User: What are the target and the starting binder?

Model: The target is a single-stranded DNA-binding protein from Rhodocyclales, possibly just one domain of it: MSAVQPIPSQSPQTTIKPGQVLVVGRCVSAKRQGQLYVHLIVMPAPDPYSSPATVEVLAKTRQADSEQDVRLLCRLGGYRRSYKSVDRETGEVRNVQTADNKLFLLED

The starting binder is a nanobody, numbered sequentially along its chain and not by an antibody scheme: EVQLVESGGGLVQPGGSLRLSCTASGMISSKPEMGWYRQAPGNQRELAATIAYIGLTTYADSVKGRFTISRDKNTVYLQMNSLKPEDTAVYYCHLNQNWVRLSSPHYWGQGTQVTVSS

Co-folded model of the target and the binder:
Amino acid sequence: MSAVQPIPSQSPQTTIKPGQVLVVGRCVSAKRQGQLYVHLIVMPAPDPYSSPATVEVLAKTRQADSEQDVRLLCRLGGYRRSYKSVDRETGEVRNVQTADNKLFLLED
Amino acid sequence: EVQLVESGGGLVQPGGSLRLSCTASGMISSKPEMGWYRQAPGNQRELAATIAYIGLTTYADSVKGRFTISRDKNTVYLQMNSLKPEDTAVYYCHLNQNWVRLSSPHYWGQGTQVTVSS
């Protein structure tokens, strides 16, 4: 008898550094995309009146199969980008700034 | 199958320090969490401190700032400073085989007694 679920002590303080995100949730899928695996993780709703958030976690190796519950410590990264947008009524071209946010698994 | 060997317990005066260590051997995964739980007589076993393979630490409010957990490969250490009588308990080393997976095997040491006598 080697496996026993402990009583969770999740209320104690967990130290997360600036720019890190701890993703806790259920894996919906993990698909290889180039050199990375893209994990789709559904996080529990924070209360009964909110919808669960869904995030992508990028990792070099597969972290979970579908329907497995996971904890993934991630770095928030990504890219600043811009694109041209054309006003449908005036034809005016505007340069729109945005961010492509990504969650990258912190690898050991 | 994992074995946990604890050491470092003992009797100290209030304000004193102790350092616990625990070495894990056997089949240990690449993503474990190790830590220390404690149990005083008549109480439930409670978390004191844990450290995941990636270095993420968790402390009970009652020990934060006084206890420091660290890990070197399969050995985990708990530096306990500014000890108080309420820290008196049996301290159990704990290993979670896979911190990433919420359903993974957990192992416990036999425990080491820490007594802080006023």

User: Where do they meet?

Model: The binder's CDR2 lies along the target's loop from Pro12 to Ile16 and reaches Leu73, Leu106 and Asp108. Its CDR3 pairs backbones with the target's strand at Asp69 and Arg71, with Gln63 and Gln68 nearby. All structures and effects here come from a prediction model, with no binding measured.

User: The first step puts aspartate in place of the binder's Trp99, in CDR3. The tryptophan rests against the target's Leu22 and Arg71, and its backbone hydrogen-bonds to Arg71. What happens?

Model: The mutation is predicted to diminish binding sharply, and the model finds no reliable placement for the binder. Aspartate could in principle pair with arginine, but that probably cannot repay the loss of a broad ring beside a leucine. The starting sequence remains the working design.

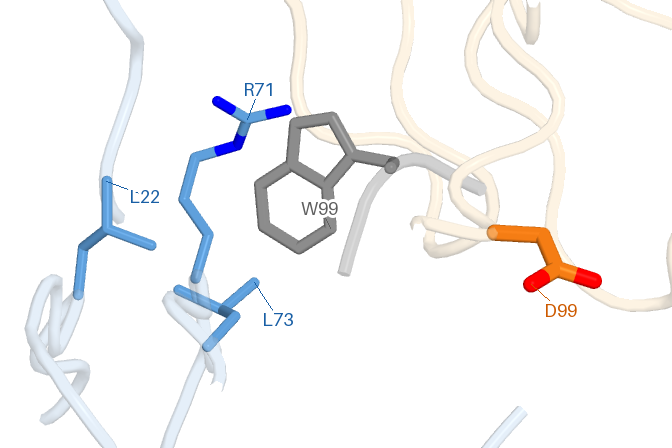
Aspartate at binder position 99, overlaid on the earlier pose near Leu22, Arg71 and Leu73, with the old side chain gray, the new one orange and target residues blue. In every panel, a dashed line is a polar contact in that particular model; the text counts only contacts that most of the models share.

User: What about isoleucine in place of Thr57, with leucine in place of Arg101? Thr57 shares a backbone hydrogen bond with the target's Thr15, while Arg101 hydrogen-bonds to Gln68 and the backbone of Gln63.

Model: The calculation favors the pair, which enters the working design. Ile57 keeps the backbone bond, and Leu101 only brushes the target's Gln63, Ala64 and Gln68 to Val70. The arginine's hydrogen bonds seem dispensable, but the contacts do not explain the gain, and neither mutation can be credited alone.

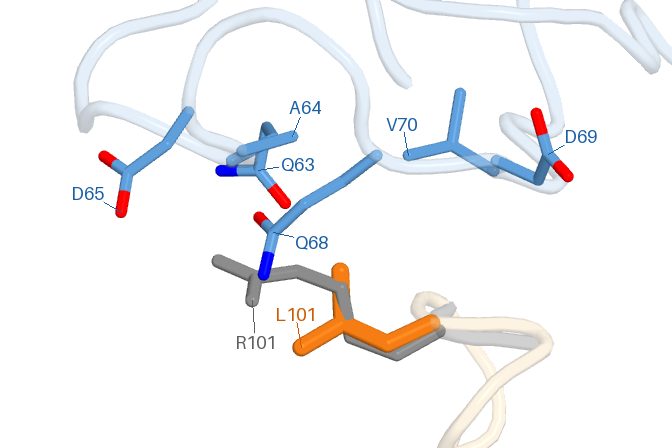
Leucine in place of Arg101, near the target's Gln63 to Asp65 and Gln68 to Val70.

User: And leucine in place of Ile54, with valine in place of Ile57? In CDR2, Ile54 leans on the target's Leu106, and Ile57 has that backbone bond to Thr15.

Model: This is predicted to diminish binding, so both isoleucines stay. Leu54 touches Leu106 and Asp108, but Val57 loses the backbone bond and merely skims Gln13 to Thr15. The binder's Leu56 also loses contact with Ile16, and its Tyr59 loses a backbone bond to Gln13. Small changes of shape apparently loosen CDR2 from the target's loop.

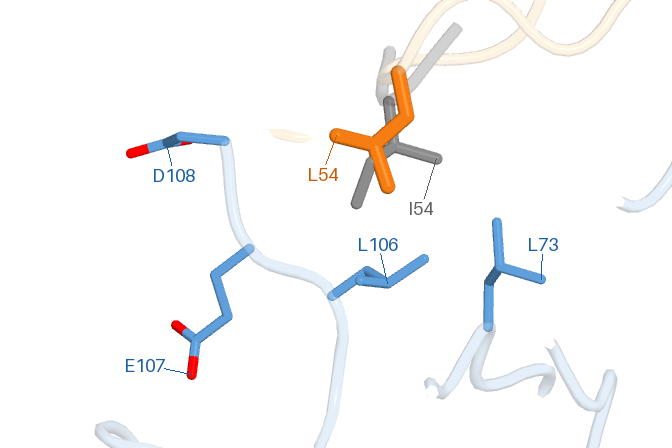
Leucine in place of Ile54, near the target's Leu73 and Leu106 to Asp108.

User: Suppose glycine goes in place of Leu56 and serine in place of Thr58. Leu56 lies against the target's Thr14, Thr15 and Ile16, and Thr58 touches Pro12 and hydrogen-bonds to Thr14.

Model: The calculation strongly disfavors this and gives no dependable complex. Glycine removes a whole side chain and adds flexibility, while serine keeps the hydroxyl but drops a methyl group. Either loss could weaken the fit, and neither mutation is kept.

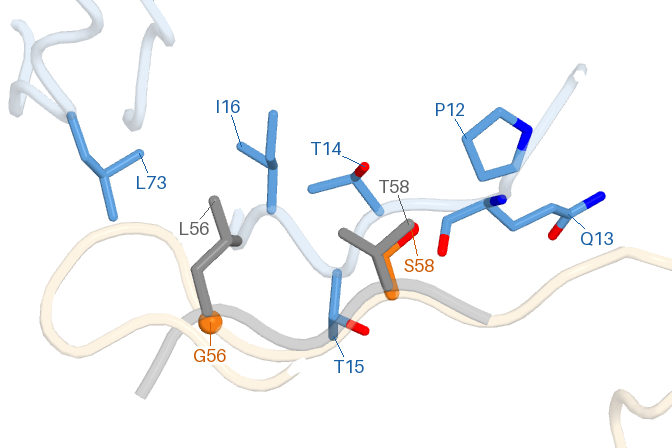
Glycine and serine at binder positions 56 and 58, overlaid on the earlier pose near Pro12 to Ile16 and Leu73.

User: How does valine in place of Ile54 fare with proline in place of Ile57? Those isoleucines still meet the target's Leu106 and Thr15, respectively.

Model: Predicted binding is greatly diminished, with no trustworthy arrangement of the chains, so the working design stands. Proline lacks a backbone amide hydrogen and restricts the chain's shape, which plausibly disrupts pairing with Thr15. The shorter valine may also contribute.

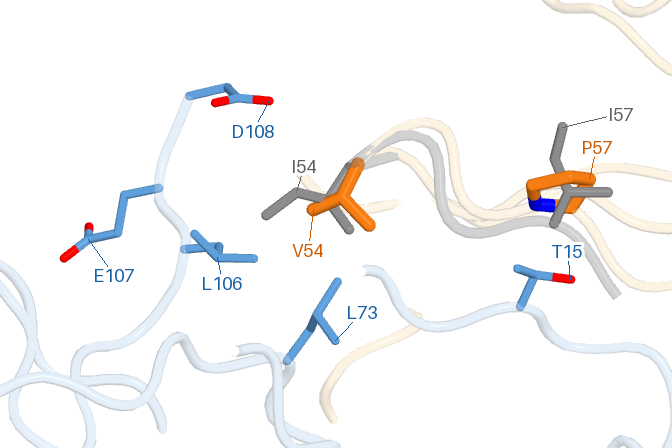
Valine and proline at binder positions 54 and 57, near the target's Thr15, Leu73 and Leu106 to Asp108.

User: What if glutamine alone goes in place of Leu56, which covers the target's Thr14 to Ile16?

Model: It is heavily disfavored by the calculation, which cannot dock the variant with confidence. Glutamine has comparable bulk, so the likely problem is a polar amide in a spot suited to hydrocarbon. Leucine stays.

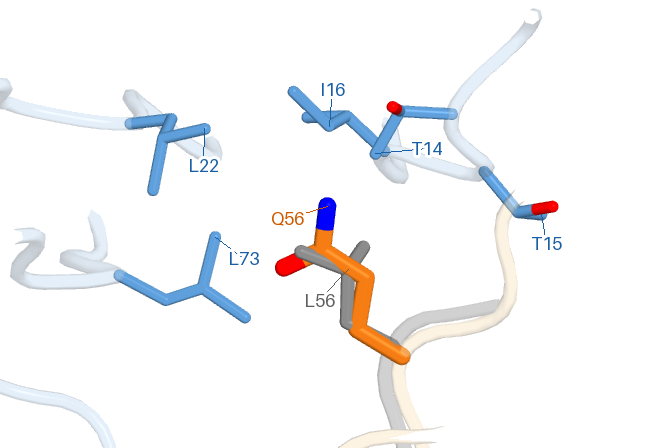
Glutamine in place of Leu56, overlaid on the earlier pose near Thr14 to Ile16, Leu22 and Leu73.

User: Next is phenylalanine in place of Trp99. In the working design, the tryptophan touches the target's Leu22, Arg71 and Leu73, with a backbone bond to Arg71.

Model: This mutation is predicted to boost binding and is carried forward. Phe99 keeps both the bond and the contact with Arg71, though it no longer reaches the leucines. Elsewhere, the binder's Glu33 gains a salt bridge to Arg71, its Leu101 settles against Gln68, and its His106 meets the target's Gln5. The smaller ring may leave room for Arg71 and Glu33 to pair.

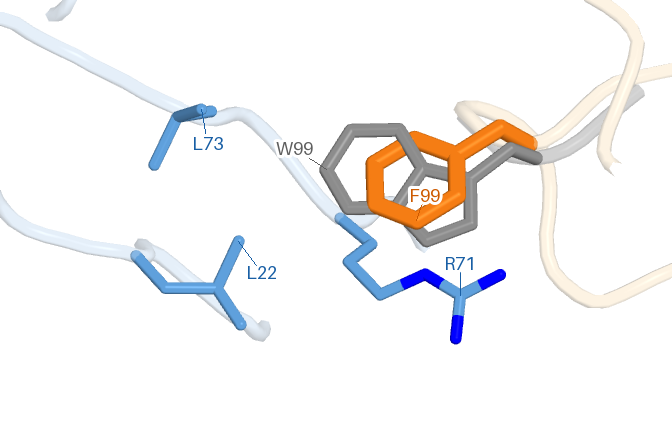
Phenylalanine in place of Trp99, near the target's Leu22, Arg71 and Leu73.

User: What does asparagine in place of Val100 do? The valine sits against the target's Val70 and Leu72 and pairs its backbone with Arg71.

Model: The calculation disfavors it by a wide margin and leaves the binder's position uncertain. Valine suits an extended strand, whereas asparagine does so less well, and its short side chain may hold an amide against nonpolar residues without reaching a partner. Valine is retained.

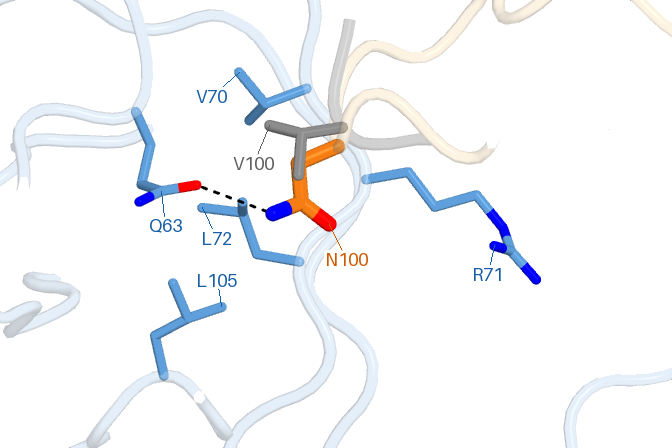
Asparagine in place of Val100, near the target's Gln63, Val70 to Leu72 and Leu105.

User: And aspartate in place of Phe99, whose ring and backbone both engage the target's Arg71?

Model: Binding is predicted to diminish steeply, and no convincing complex emerges. Aspartate has now fared poorly in place of both aromatics, suggesting that a ring against Arg71 matters more here than an opposite charge. Phe99 stays.

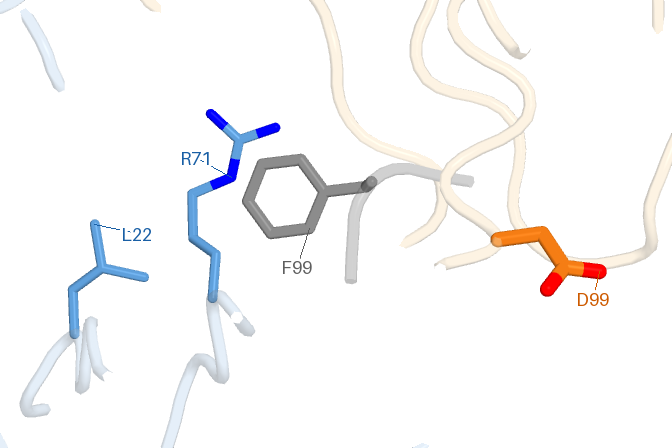
Aspartate in place of Phe99, overlaid on the earlier pose near Leu22 and Arg71.

User: Now take phenylalanine in place of Tyr53, with glutamine in place of Val100. Tyr53, in CDR2, just grazes the target's Asp108, and Val100 still meets Val70, Arg71 and Leu72.

Model: Together they are favored by the calculation, and both join the working design. Phe53 rests more fully on Asp108. Gln100 gives up Val70 but keeps the Leu72 contact and the Arg71 backbone bond, and adds a hydrogen bond to Gln63. The binder's His106 loses its contact with Gln5. Glutamine is longer than asparagine, which may let its amide find a partner, although the gain cannot be assigned to either mutation alone.

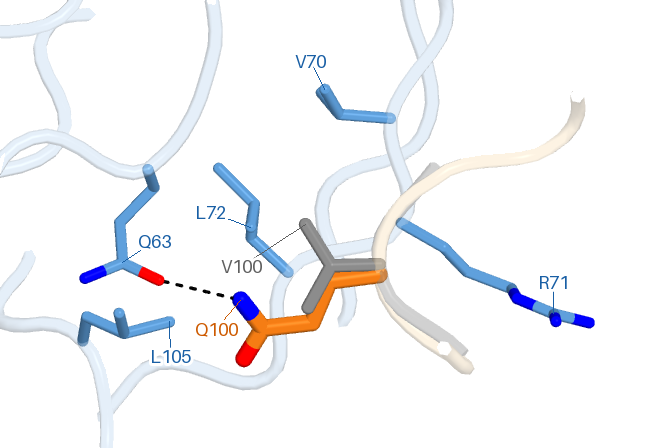
Glutamine in place of Val100, near the target's Gln63, Val70 to Leu72 and Leu105.

User: What about serine in place of Tyr59 and asparagine in place of Leu102? Tyr59 pairs its backbone with the target's Gln13. Leu102 does likewise with Asp69 and lies along Asp69 to Arg71.

Model: The pair is predicted to diminish binding severely, with no credible docking, and is dropped. Backbone bonds need no particular side chain in principle, but these smaller, polar replacements may remove the packing that holds them in position. Either could be responsible.

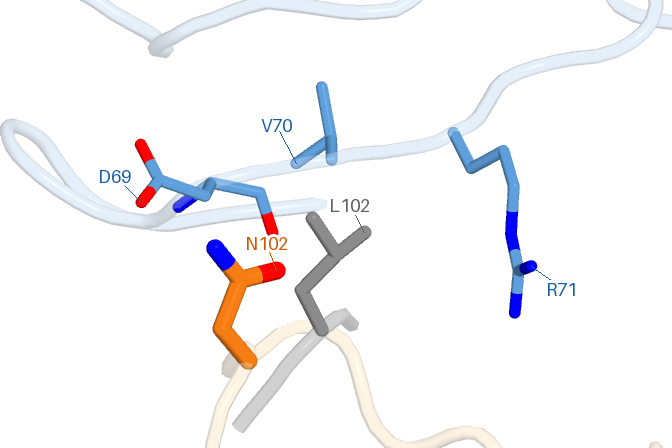
Asparagine in place of Leu102, overlaid on the earlier pose near Asp69 to Arg71.

User: How about asparagine in place of Leu56? That leucine now touches the target's Leu22 and Leu73 as well as Thr14 to Ile16.

Model: The calculation strongly disfavors it and settles on no clear binding mode, so leucine remains. Asparagine resembles leucine in outline, so, as with glutamine, polarity within this largely hydrophobic patch is the probable cause.

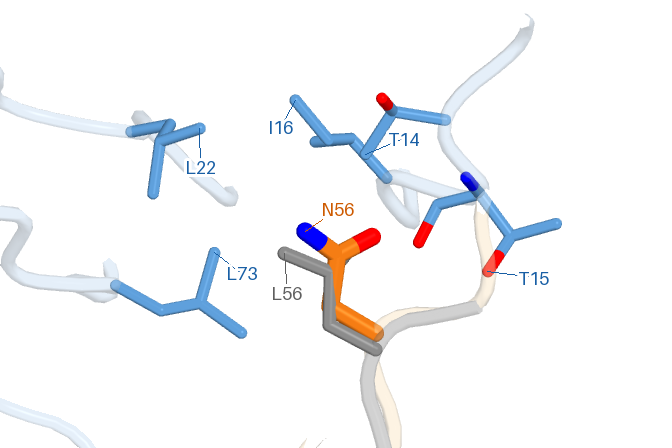
Asparagine in place of Leu56, overlaid on the earlier pose near Thr14 to Ile16, Leu22 and Leu73.

User: And leucine in place of Phe53, which rests on the target's Asp108?

Model: Predicted binding is much diminished, and the binder cannot be placed reliably. The lone contact does not explain so large an effect, though a flat ring, present in both tyrosine and phenylalanine, may help shape CDR2. Phe53 is kept.

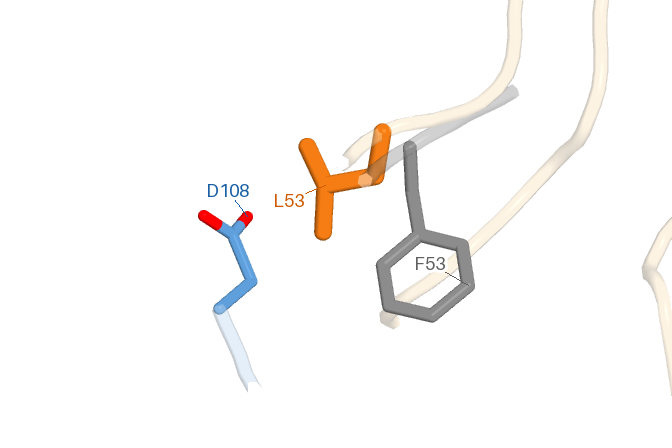
Leucine in place of Phe53, overlaid on the earlier pose near Asp108.

User: Consider serine in place of Ile57, with isoleucine in place of Gln100. Ile57 bonds through its backbone to the target's Thr15, while Gln100 bonds to Gln63 and Arg71 and touches Leu72.

Model: This combination is disfavored by the calculation and left behind. Ser57 keeps the bonds to Thr15 and also nestles against it. Ile100 keeps the Arg71 backbone bond and touches Val70 and Leu72, but cannot hydrogen-bond to Gln63. That loss may be the cost, though serine's weaker preference for strands could matter too.

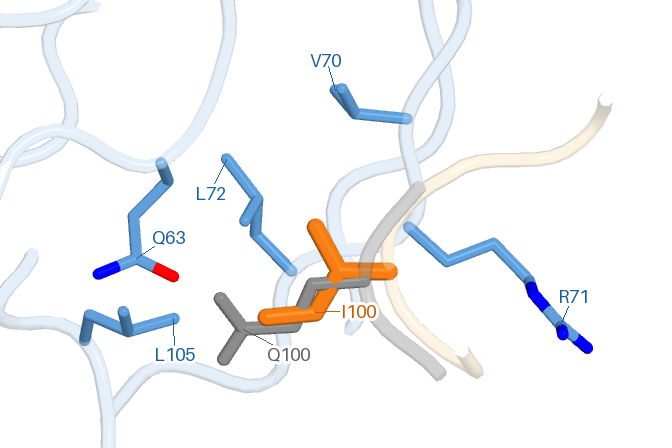
Isoleucine in place of Gln100, near the target's Gln63, Val70 to Leu72 and Leu105.

User: What follows from alanine in place of Leu101 and phenylalanine in place of Leu102? Leu101 touches the target's Gln68, and Leu102 runs along Asp69 to Arg71, bonded to Asp69's backbone.

Model: A large drop in binding is predicted, without a dependable structure for the complex. Alanine may be too short to reach Gln68, or phenylalanine too bulky beside the strand. Both leucines stay.

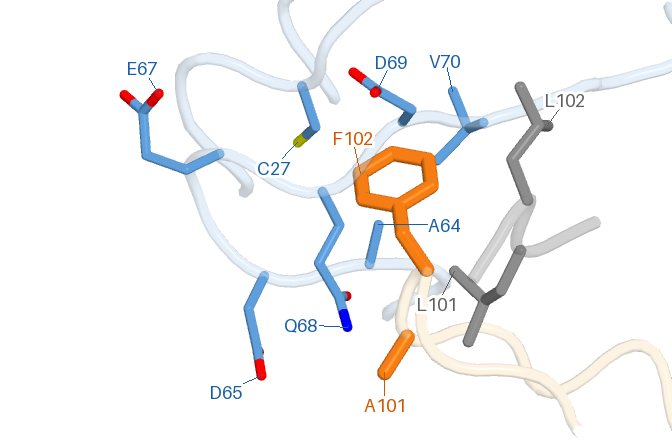
Alanine and phenylalanine at binder positions 101 and 102, overlaid on the earlier pose near Ala64, Asp65 and Glu67 to Val70.

User: And glutamate in place of Leu56, with glutamine in place of Ile57? Leu56 contacts the target's Thr14 to Ile16, Leu22 and Leu73, and Ile57 has its backbone bonds to Thr15.

Model: The calculation heavily disfavors this and offers no firm placement, leaving the working design unchanged. Burying a charge among hydrophobic residues is probably costly, in line with the other polar replacements of Leu56, but glutamine's share is unknown.

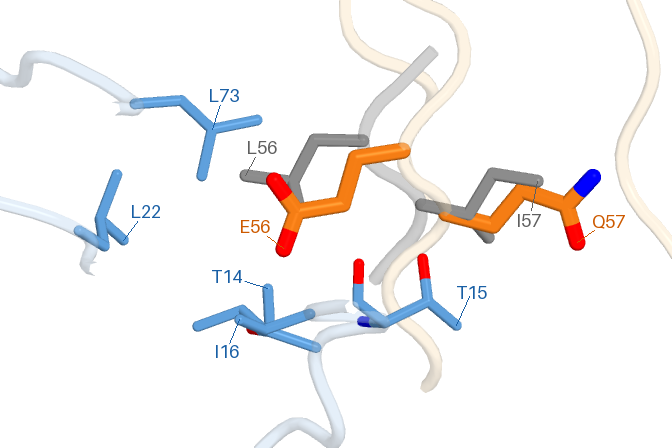
Glutamate and glutamine at binder positions 56 and 57, overlaid on the earlier pose near Thr14 to Ile16, Leu22 and Leu73.

User: Which design comes out best overall?

Model: The one carrying Phe53, Ile57, Phe99, Gln100 and Leu101. The calculation favors it far above the start, though confidence in its interface is only moderate. Its sequence is: EVQLVESGGGLVQPGGSLRLSCTASGMISSKPEMGWYRQAPGNQRELAATIAFIGLITYADSVKGRFTISRDKNTVYLQMNSLKPEDTAVYYCHLNQNFQLLSSPHYWGQGTQVTVSS

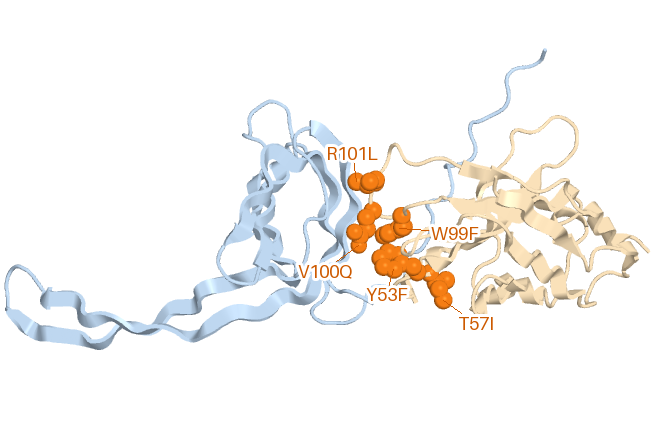
The whole final complex, with the target pale blue, the binder pale orange and side chains that differ from the start as orange spheres.

User: So what does this target want from a binder?

Model: The predictions favor backbone pairing in two places, supported by close-fitting side chains. In CDR2, binder positions 57 and 59 pair with the target's Thr15 and Gln13. Leucine at 56 covers the patch formed by Ile16, Leu22 and Leu73, and an aromatic ring at 53 meets Asp108. Isoleucines at 54 and 57, Thr58 and Tyr59 are preferred too, though judged only through paired mutations.

In CDR3, positions 100 and 102 pair with the target's Arg71 and Asp69. The predictions favor phenylalanine at 99 against Arg71, which also forms a salt bridge with the binder's Glu33. With less certainty, they favor glutamine at 100 reaching Gln63, and leucines at 101 and 102.

They weigh against polar residues at 56, leucine at 53, aspartate at 99 and asparagine at 100, and probably against glycine at 56 and proline at 57.